User: What chemical problem does this site pose for an antibody?

Model: The target, a nucleotidyltransferase domain-containing protein from a Chloroflexia bacterium, presents aromatic and aliphatic side chains close to several acidic ones. A binder has to cover the greasy surface without stranding those charges away from water or a polar partner. All structures and binding outcomes here come from prediction, not measurement.

User: The target sequence is: MRRQVVVERNQSQTIPSEITPEFLDALRANGIVHAYAFGSRTRGEERADSDLDLLVTFDPPVSLLAQFGVANELSALCGCQVDLITDLHPAFAPYIEPTLIPLPLR

The starting antibody Fv is: VH: EVKLVESEGGLVQPGSSMKFSCTASGFTFSSYAMAWVRQVPGKGLEWVANIMFDGGRKDYLDSLKSRFIISRDNAKNILYLQMSSLKSEDTATYYCARLTIHGAMLYWGQGTTLTVSS VL: DIVMTQSQKFMSTSVGDRVSVTCKASQNVNHYLAWYQQKPGQSPKALIYSVILRASGVPDRFTGSGSGTDFTLTINNVQSEDLAYFCQQSSTGPTTFGGGTKLEIK

Numbering runs sequentially along each chain. VH D54 grazes target Y95, while VH T100 and G103 graze target F92. What does VH D54S/T100N/G103P do?

Model: Computed binding goes down sharply, and no reliable pose emerges. Proline may restrict a CDR-H3 backbone that needs glycine's freedom, but the replacements cannot be judged separately.

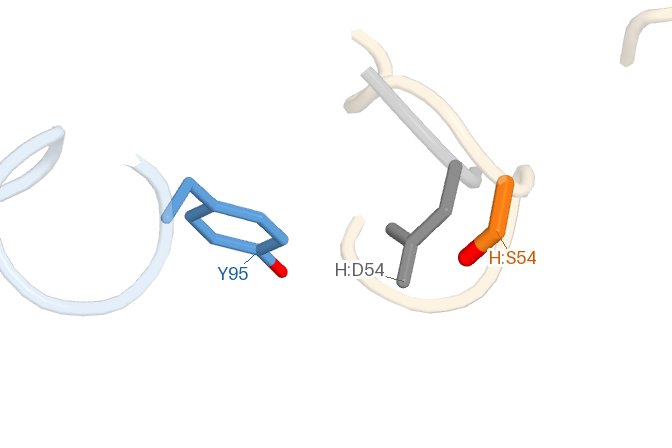
VH D54S near target Y95, overlaid on the parent pose, with old side chains gray, new ones orange and target residues blue. These views use one predicted model apiece and draw its polar contacts as dashes; some don't hold up in repeat predictions, and the text doesn't count them.

User: VH F53 rests against target F92 and Y95, VH G56 brushes Y95, and VL I52 contacts target L64, L65 and F68. What about VH F53W/G56R with VL I52Y?

Model: The predicted loss is large, with no dependable placement. Every replacement adds bulk, so crowding is plausible.

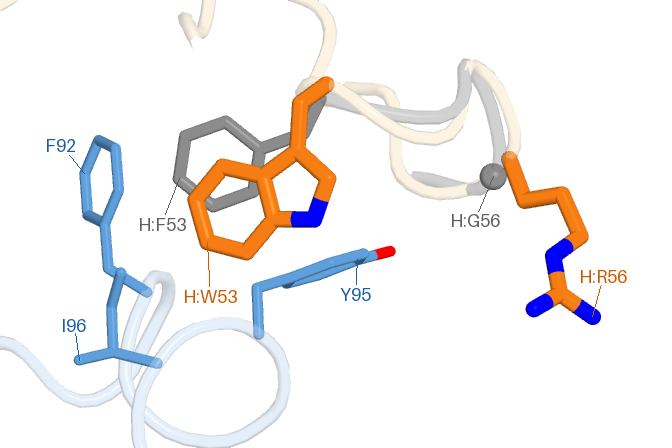
VH F53W/G56R overlaid on the parent pose, with target F92, Y95 and I96.

User: VH R57 lies against target A91 and Y95, with a backbone hydrogen bond to Y95. Framework residue VL Y49 has no steady contact. How does VH R57Y with VL Y49H fare?

Model: It is predicted to be beneficial and becomes the parent sequence. VH Y57 keeps only the packing against Y95, and VL H49 stays off the target. An aromatic neighbor may suit Y95 better than a flexible cation, though the framework replacement could contribute.

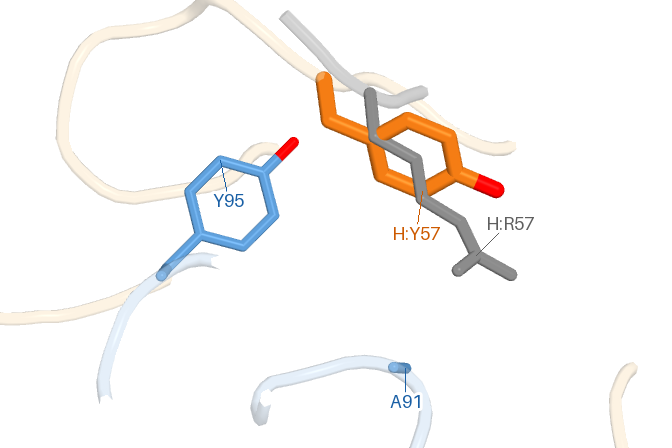
VH R57Y with target A91 and Y95.

User: VH D54 skims target Y95, and VL H31 hydrogen-bonds to target D87. What happens with VH D54L and VL H31M?

Model: They are predicted to destabilize the complex severely, leaving its geometry uncertain. Methionine cannot supply histidine's hydrogen bond, and leucine may suit the CDR-H2 turn poorly.

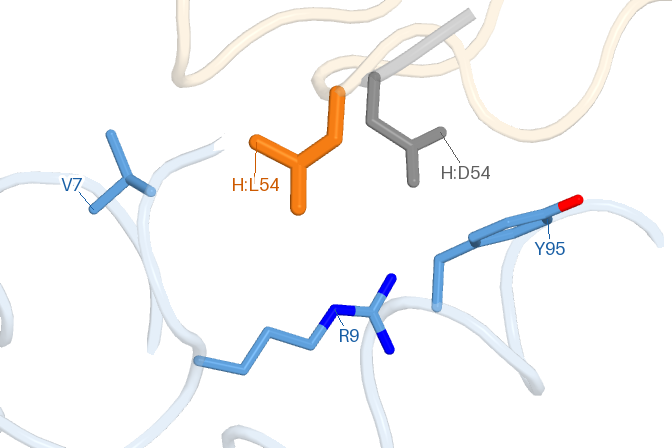
VH D54L with target V7, R9 and Y95.

User: In this parent, VL I52 touches target L64 and L65, and VL S90 makes a backbone hydrogen bond to target H89. And VL I52L/S90E?

Model: The variant is far inferior by the score and has no trustworthy pose. Glutamate may be too long, or unwelcome near target D87, although leucine's different branching could also matter.

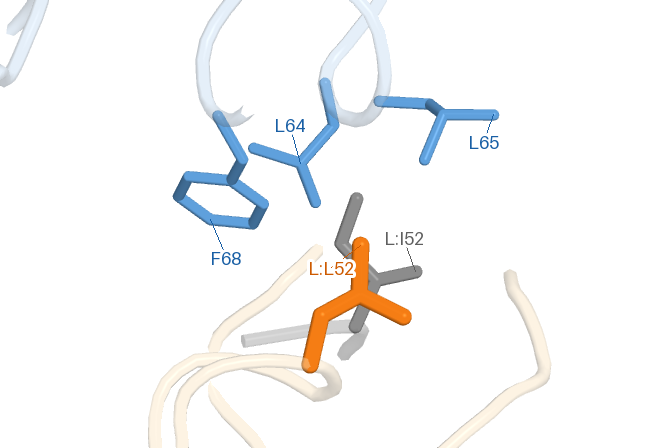
VL I52L with target L64, L65 and F68.

User: Consider VH T100R/L106S with VL I52V. VH T100 grazes target F92, VH L106 makes no lasting contact, and VL I52 meets target L64 and L65.

Model: Computed binding goes down. VH R100 forms a salt bridge with target D83, but VL V52 retains only L64, and VH S106 remains off the target. Lost packing or weaker support for CDR-H3 may outweigh the new charge pair.

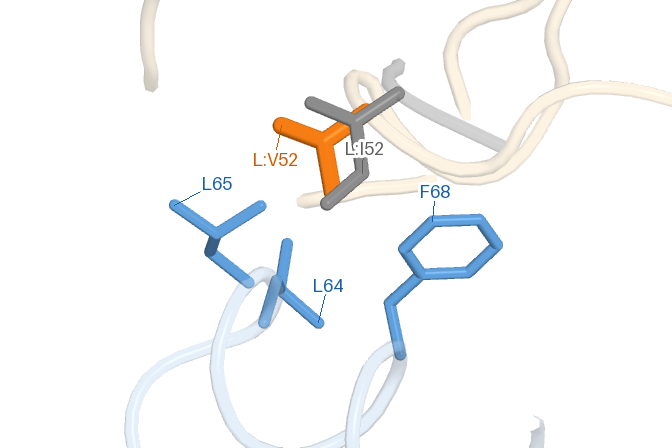
VL I52V with target L64, L65 and F68.

User: What about VH D54N with VL S90Y, altering the light touch on target Y95 and the residue whose backbone bonds to target H89?

Model: A large loss is predicted, without a credible pose. Asparagine is a conservative replacement, which suggests tyrosine's bulk as the cause, but VH D54's charge may matter too.

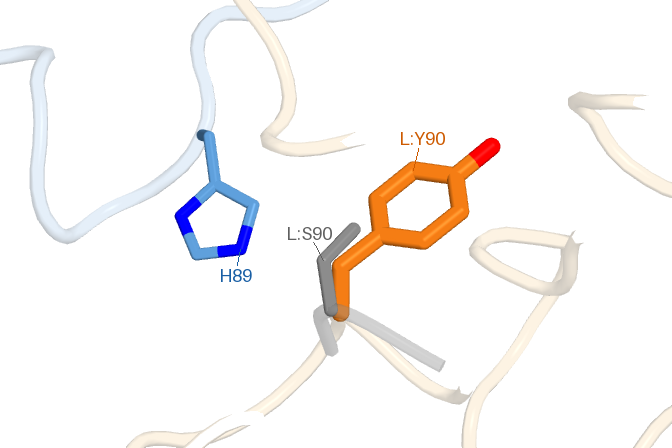
VL S90Y with target H89.

User: VH F27 brushes target R47, VH T28 hydrogen-bonds to the backbone of target E45, and VL S91 skims target H89. How does VH F27D/T28K with VL S91L compare?

Model: It is predicted to be strongly deleterious, and its placement is unresolved. The new charges look complementary to the target loop, but phenylalanine here usually supports CDR-H1, and threonine's hydrogen bond may be lost.

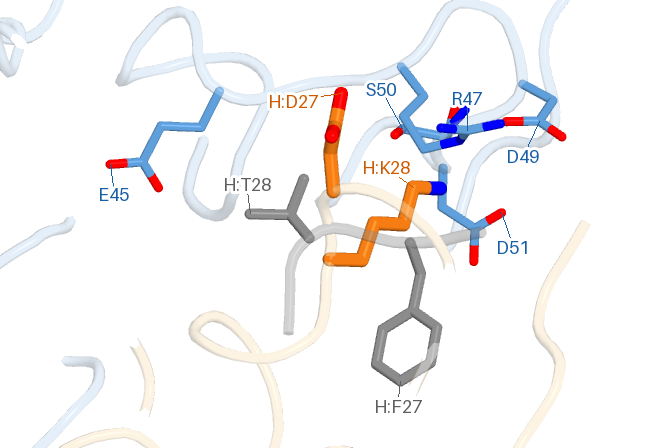
VH F27D/T28K overlaid on the parent pose, with target E45, R47, D49, S50 and D51.

User: VH S30 grazes target E45, VH A33 sits against target F92, and VH F53 contacts target F92, Y95 and I96. What does VH S30G/A33Y/F53W give?

Model: Computed binding goes down steeply, with no reliable arrangement. The larger rings may overfill the space around F92. Both variants containing VH F53W fare badly, though neither isolates it.

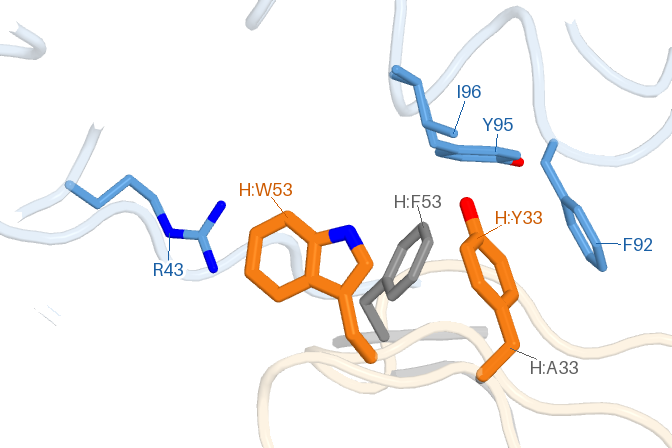
VH A33Y/F53W with target R43, F92, Y95 and I96.

User: Take VH T100R/A104E with VL S91K. VH T100 and VL S91 only brush target F92 and H89, respectively, and VH A104 has no steady contact.

Model: This is a predicted gain and becomes the parent sequence. VH R100 pairs with target D83, VL K91 makes a backbone hydrogen bond to H89, and VH E104 stays off the target. VH L99, VL H31 and VL I52 also gain packing against target F92, L64 and F68, respectively. The salt bridge probably helps, but it also appeared in a losing variant, so its context matters.

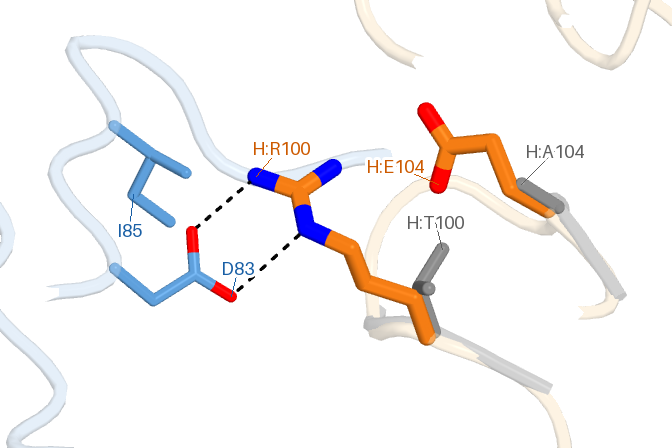
VH T100R/A104E with target D83 and I85.

User: VH D54 and G103 make glancing contact with target Y95 and F92. What is the effect of VH D54Y/G103R?

Model: The variant is predicted to destabilize the complex greatly, and no clear pose remains. Both positions may depend on compact residues to shape their loops.

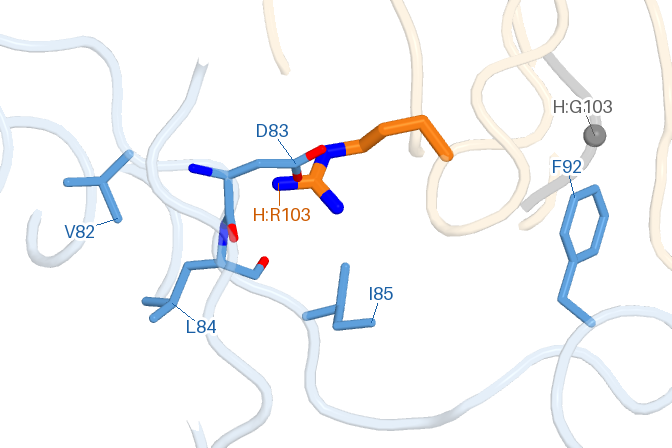
VH G103R overlaid on the parent pose, with target V82, D83, L84, I85 and F92.

User: VH F27 skims target R47, VH I101 nestles against target F38, I85 and F92, and VL S90 has its backbone bond to target H89. How about VH F27E/I101Y with VL S90T?

Model: It is inferior by the score. Yet VH E27 contacts R47 and hydrogen-bonds to target S50, VH Y101 meets target F38 and I96 and hydrogen-bonds to target D53, and VL T90 keeps the backbone bond. These contacts do not explain the loss; the cost may lie in loop structure.

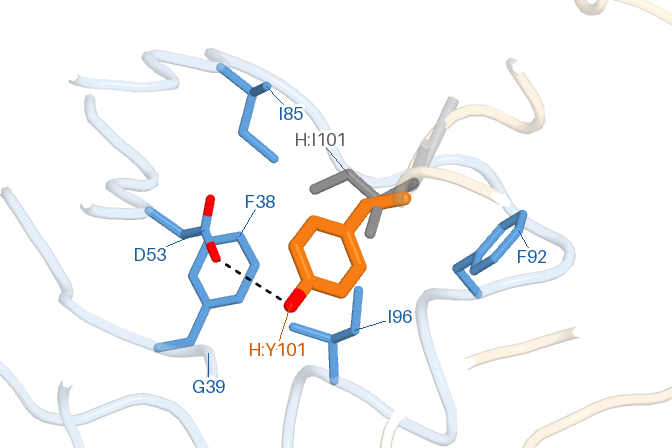
VH I101Y with target F38, G39, D53, I85, F92 and I96.

User: VH F53 covers target F92, Y95 and I96. VL H31 touches target L64 and bonds to target D87, while the VL K91 backbone bonds to target H89. What of VH F53P with VL H31Y/K91Y?

Model: The prediction is a loss. VL Y31 keeps its partners and adds target Q67, F68, I85 and the T86 backbone, and VL Y91 retains its bond. But VH P53 reaches only Y95, the pose shifts, and VH I101 leaves F92. Uncovering the aromatic patch probably costs more than VL gains.

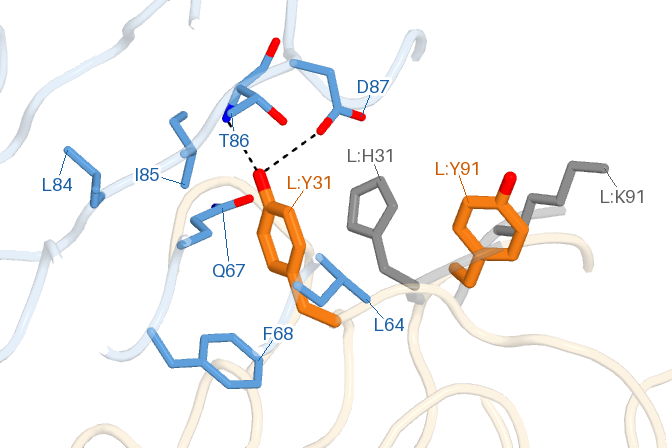
VL H31Y/K91Y with target L64, Q67, F68, L84, I85, T86 and D87.

User: VH R100 has its salt bridge to target D83, VL L53 contacts target F68, and VL R54 has no steady partner. What follows from VH R100M with VL L53A/R54E?

Model: Computed binding goes down markedly. VH M100 only grazes D83 and target F92, VL A53 still meets F68, and VL E54 makes no stable contact. The missing salt bridge is a likely cause, perhaps compounded by added negative charge facing an acidic target.

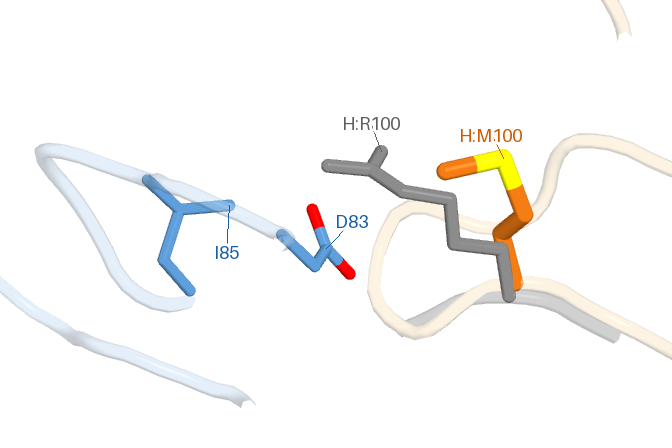
VH R100M with target D83 and I85.

User: VH G56 brushes target Y95. VH H102 lies on target I85 and bonds to the target D87 backbone, while VL Y32 bonds to D87 and touches target H89. And VH G56W/H102I with VL Y32H?

Model: They are predicted to be highly deleterious, with no convincing pose. Disturbing the hydrogen bonds around D87 could explain this, as could placing tryptophan in a glycine turn.

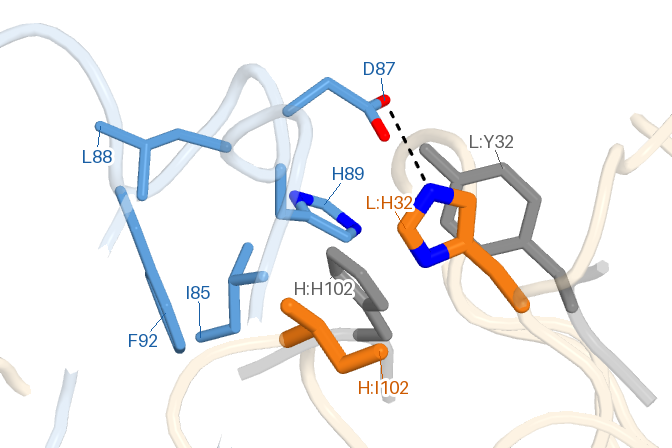
VH H102I and VL Y32H with target I85, D87, L88, H89 and F92.

User: VH I101 contacts target F38, I85 and F92, VL I52 contacts target L64, L65 and F68, and VL L53 also meets F68. How does VH I101Y with VL I52V/L53S do?

Model: It is predicted to stabilize the complex and becomes the parent sequence. VH Y101 lies against target F38, D53 and I96, hydrogen-bonding to D53. VL V52 keeps L64 and L65, while VL S53 and now VL R54 touch F68. Tyrosine plausibly suits a pocket that is both greasy and acidic. Still, VH I101Y and VL I52V each appeared in a losing variant, so the credit goes to the combination.

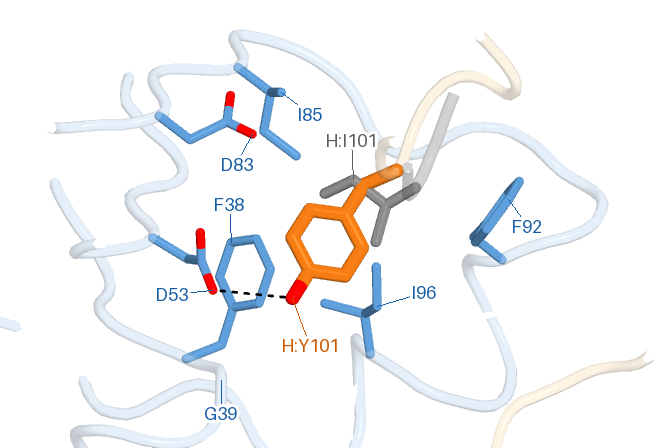
VH I101Y with target F38, G39, D53, D83, I85, F92 and I96.

User: VL Y32 bonds to target D87 and rests on target H89, which also bonds to the VL K91 backbone. What does VL Y32I/K91N do?

Model: It is predicted to be deleterious. VL I32 loses steady contact, VL N91 only skims H89, and VH contacts rearrange around target E45 and Y95. A looser hold on the D87 to H89 loop is the likely reason.

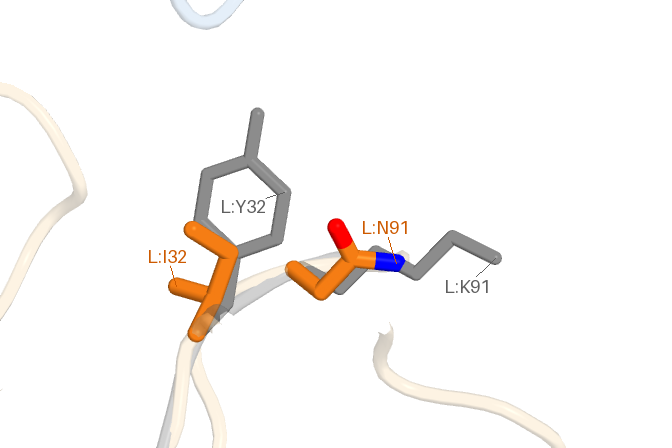
VL Y32I/K91N, with the parent overlaid on the variant's pose and no target residue near enough to draw.

User: VL Y32 engages target D87 and H89, VL S50 grazes target L64, and VL S90 has its backbone bond to H89. What about VL Y32E/S50L/S90I?

Model: It is far inferior by the score. The pose shifts, VL E32 loses the D87 bond and only brushes H89, and VL L50 skims target I85, although VL I90 keeps its bond. Repulsion between glutamate and D87 may contribute.

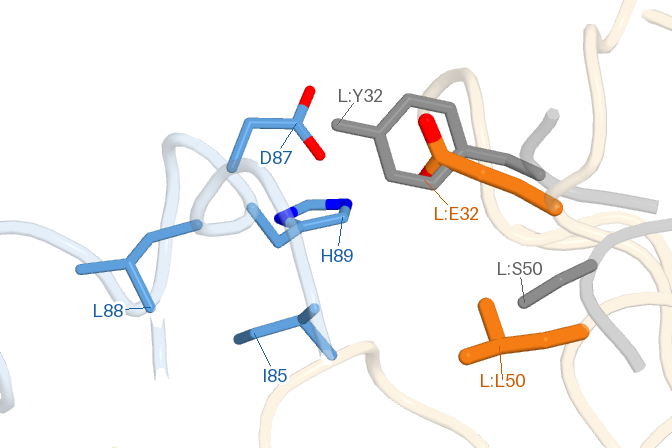
VL Y32E/S50L with target I85, D87, L88 and H89.

User: Which design comes out best?

Model: The one carrying VH R57Y/T100R/I101Y/A104E and VL Y49H/I52V/L53S/S91K. Its computed binding is far above the starting design's, and its interface is predicted with confidence.

Its sequence is: VH: EVKLVESEGGLVQPGSSMKFSCTASGFTFSSYAMAWVRQVPGKGLEWVANIMFDGGYKDYLDSLKSRFIISRDNAKNILYLQMSSLKSEDTATYYCARLRYHGEMLYWGQGTTLTVSS VL: DIVMTQSQKFMSTSVGDRVSVTCKASQNVNHYLAWYQQKPGQSPKALIHSVVSRASGVPDRFTGSGSGTDFTLTINNVQSEDLAYFCQQSKTGPTTFGGGTKLEIK

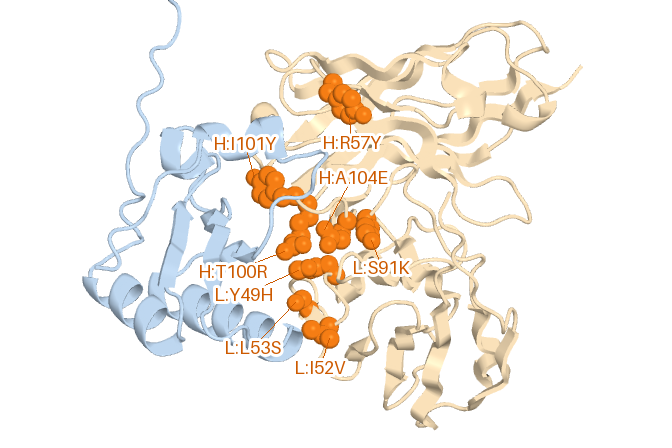
The final complex, with the target pale blue, the binder pale orange and side chains that differ from the start as orange spheres.

User: What does this target want from a binder?

Model: The predictions favor hydrophobic cover for target F92, Y95 and I96, supplied by a small VH A33 alongside VH M52, F53, Y57 and L99. Target L64 and L65 suit aliphatic residues at VL 51 and 52, with VL S53 and R54 bordering target F68.

The target's acids favor complementary partners: arginine at VH 100 for D83, tyrosine at VH 101 for D53, and hydrogen bonds from VH H102, VL H31 and VL Y32 around D87. At the edges, VH T28 and S31 offer small polar groups to target E45 and R43, while the backbones of VL S90 and K91 hold target H89.

Since replacements always came in groups, the cautions are inferences. The predictions favor keeping VH F27, D54, G56 and G103 and VL S90, and avoiding larger rings at VH 33 and 53, acidic side chains near target D87, and extra contacts that come at the expense of covering target F92.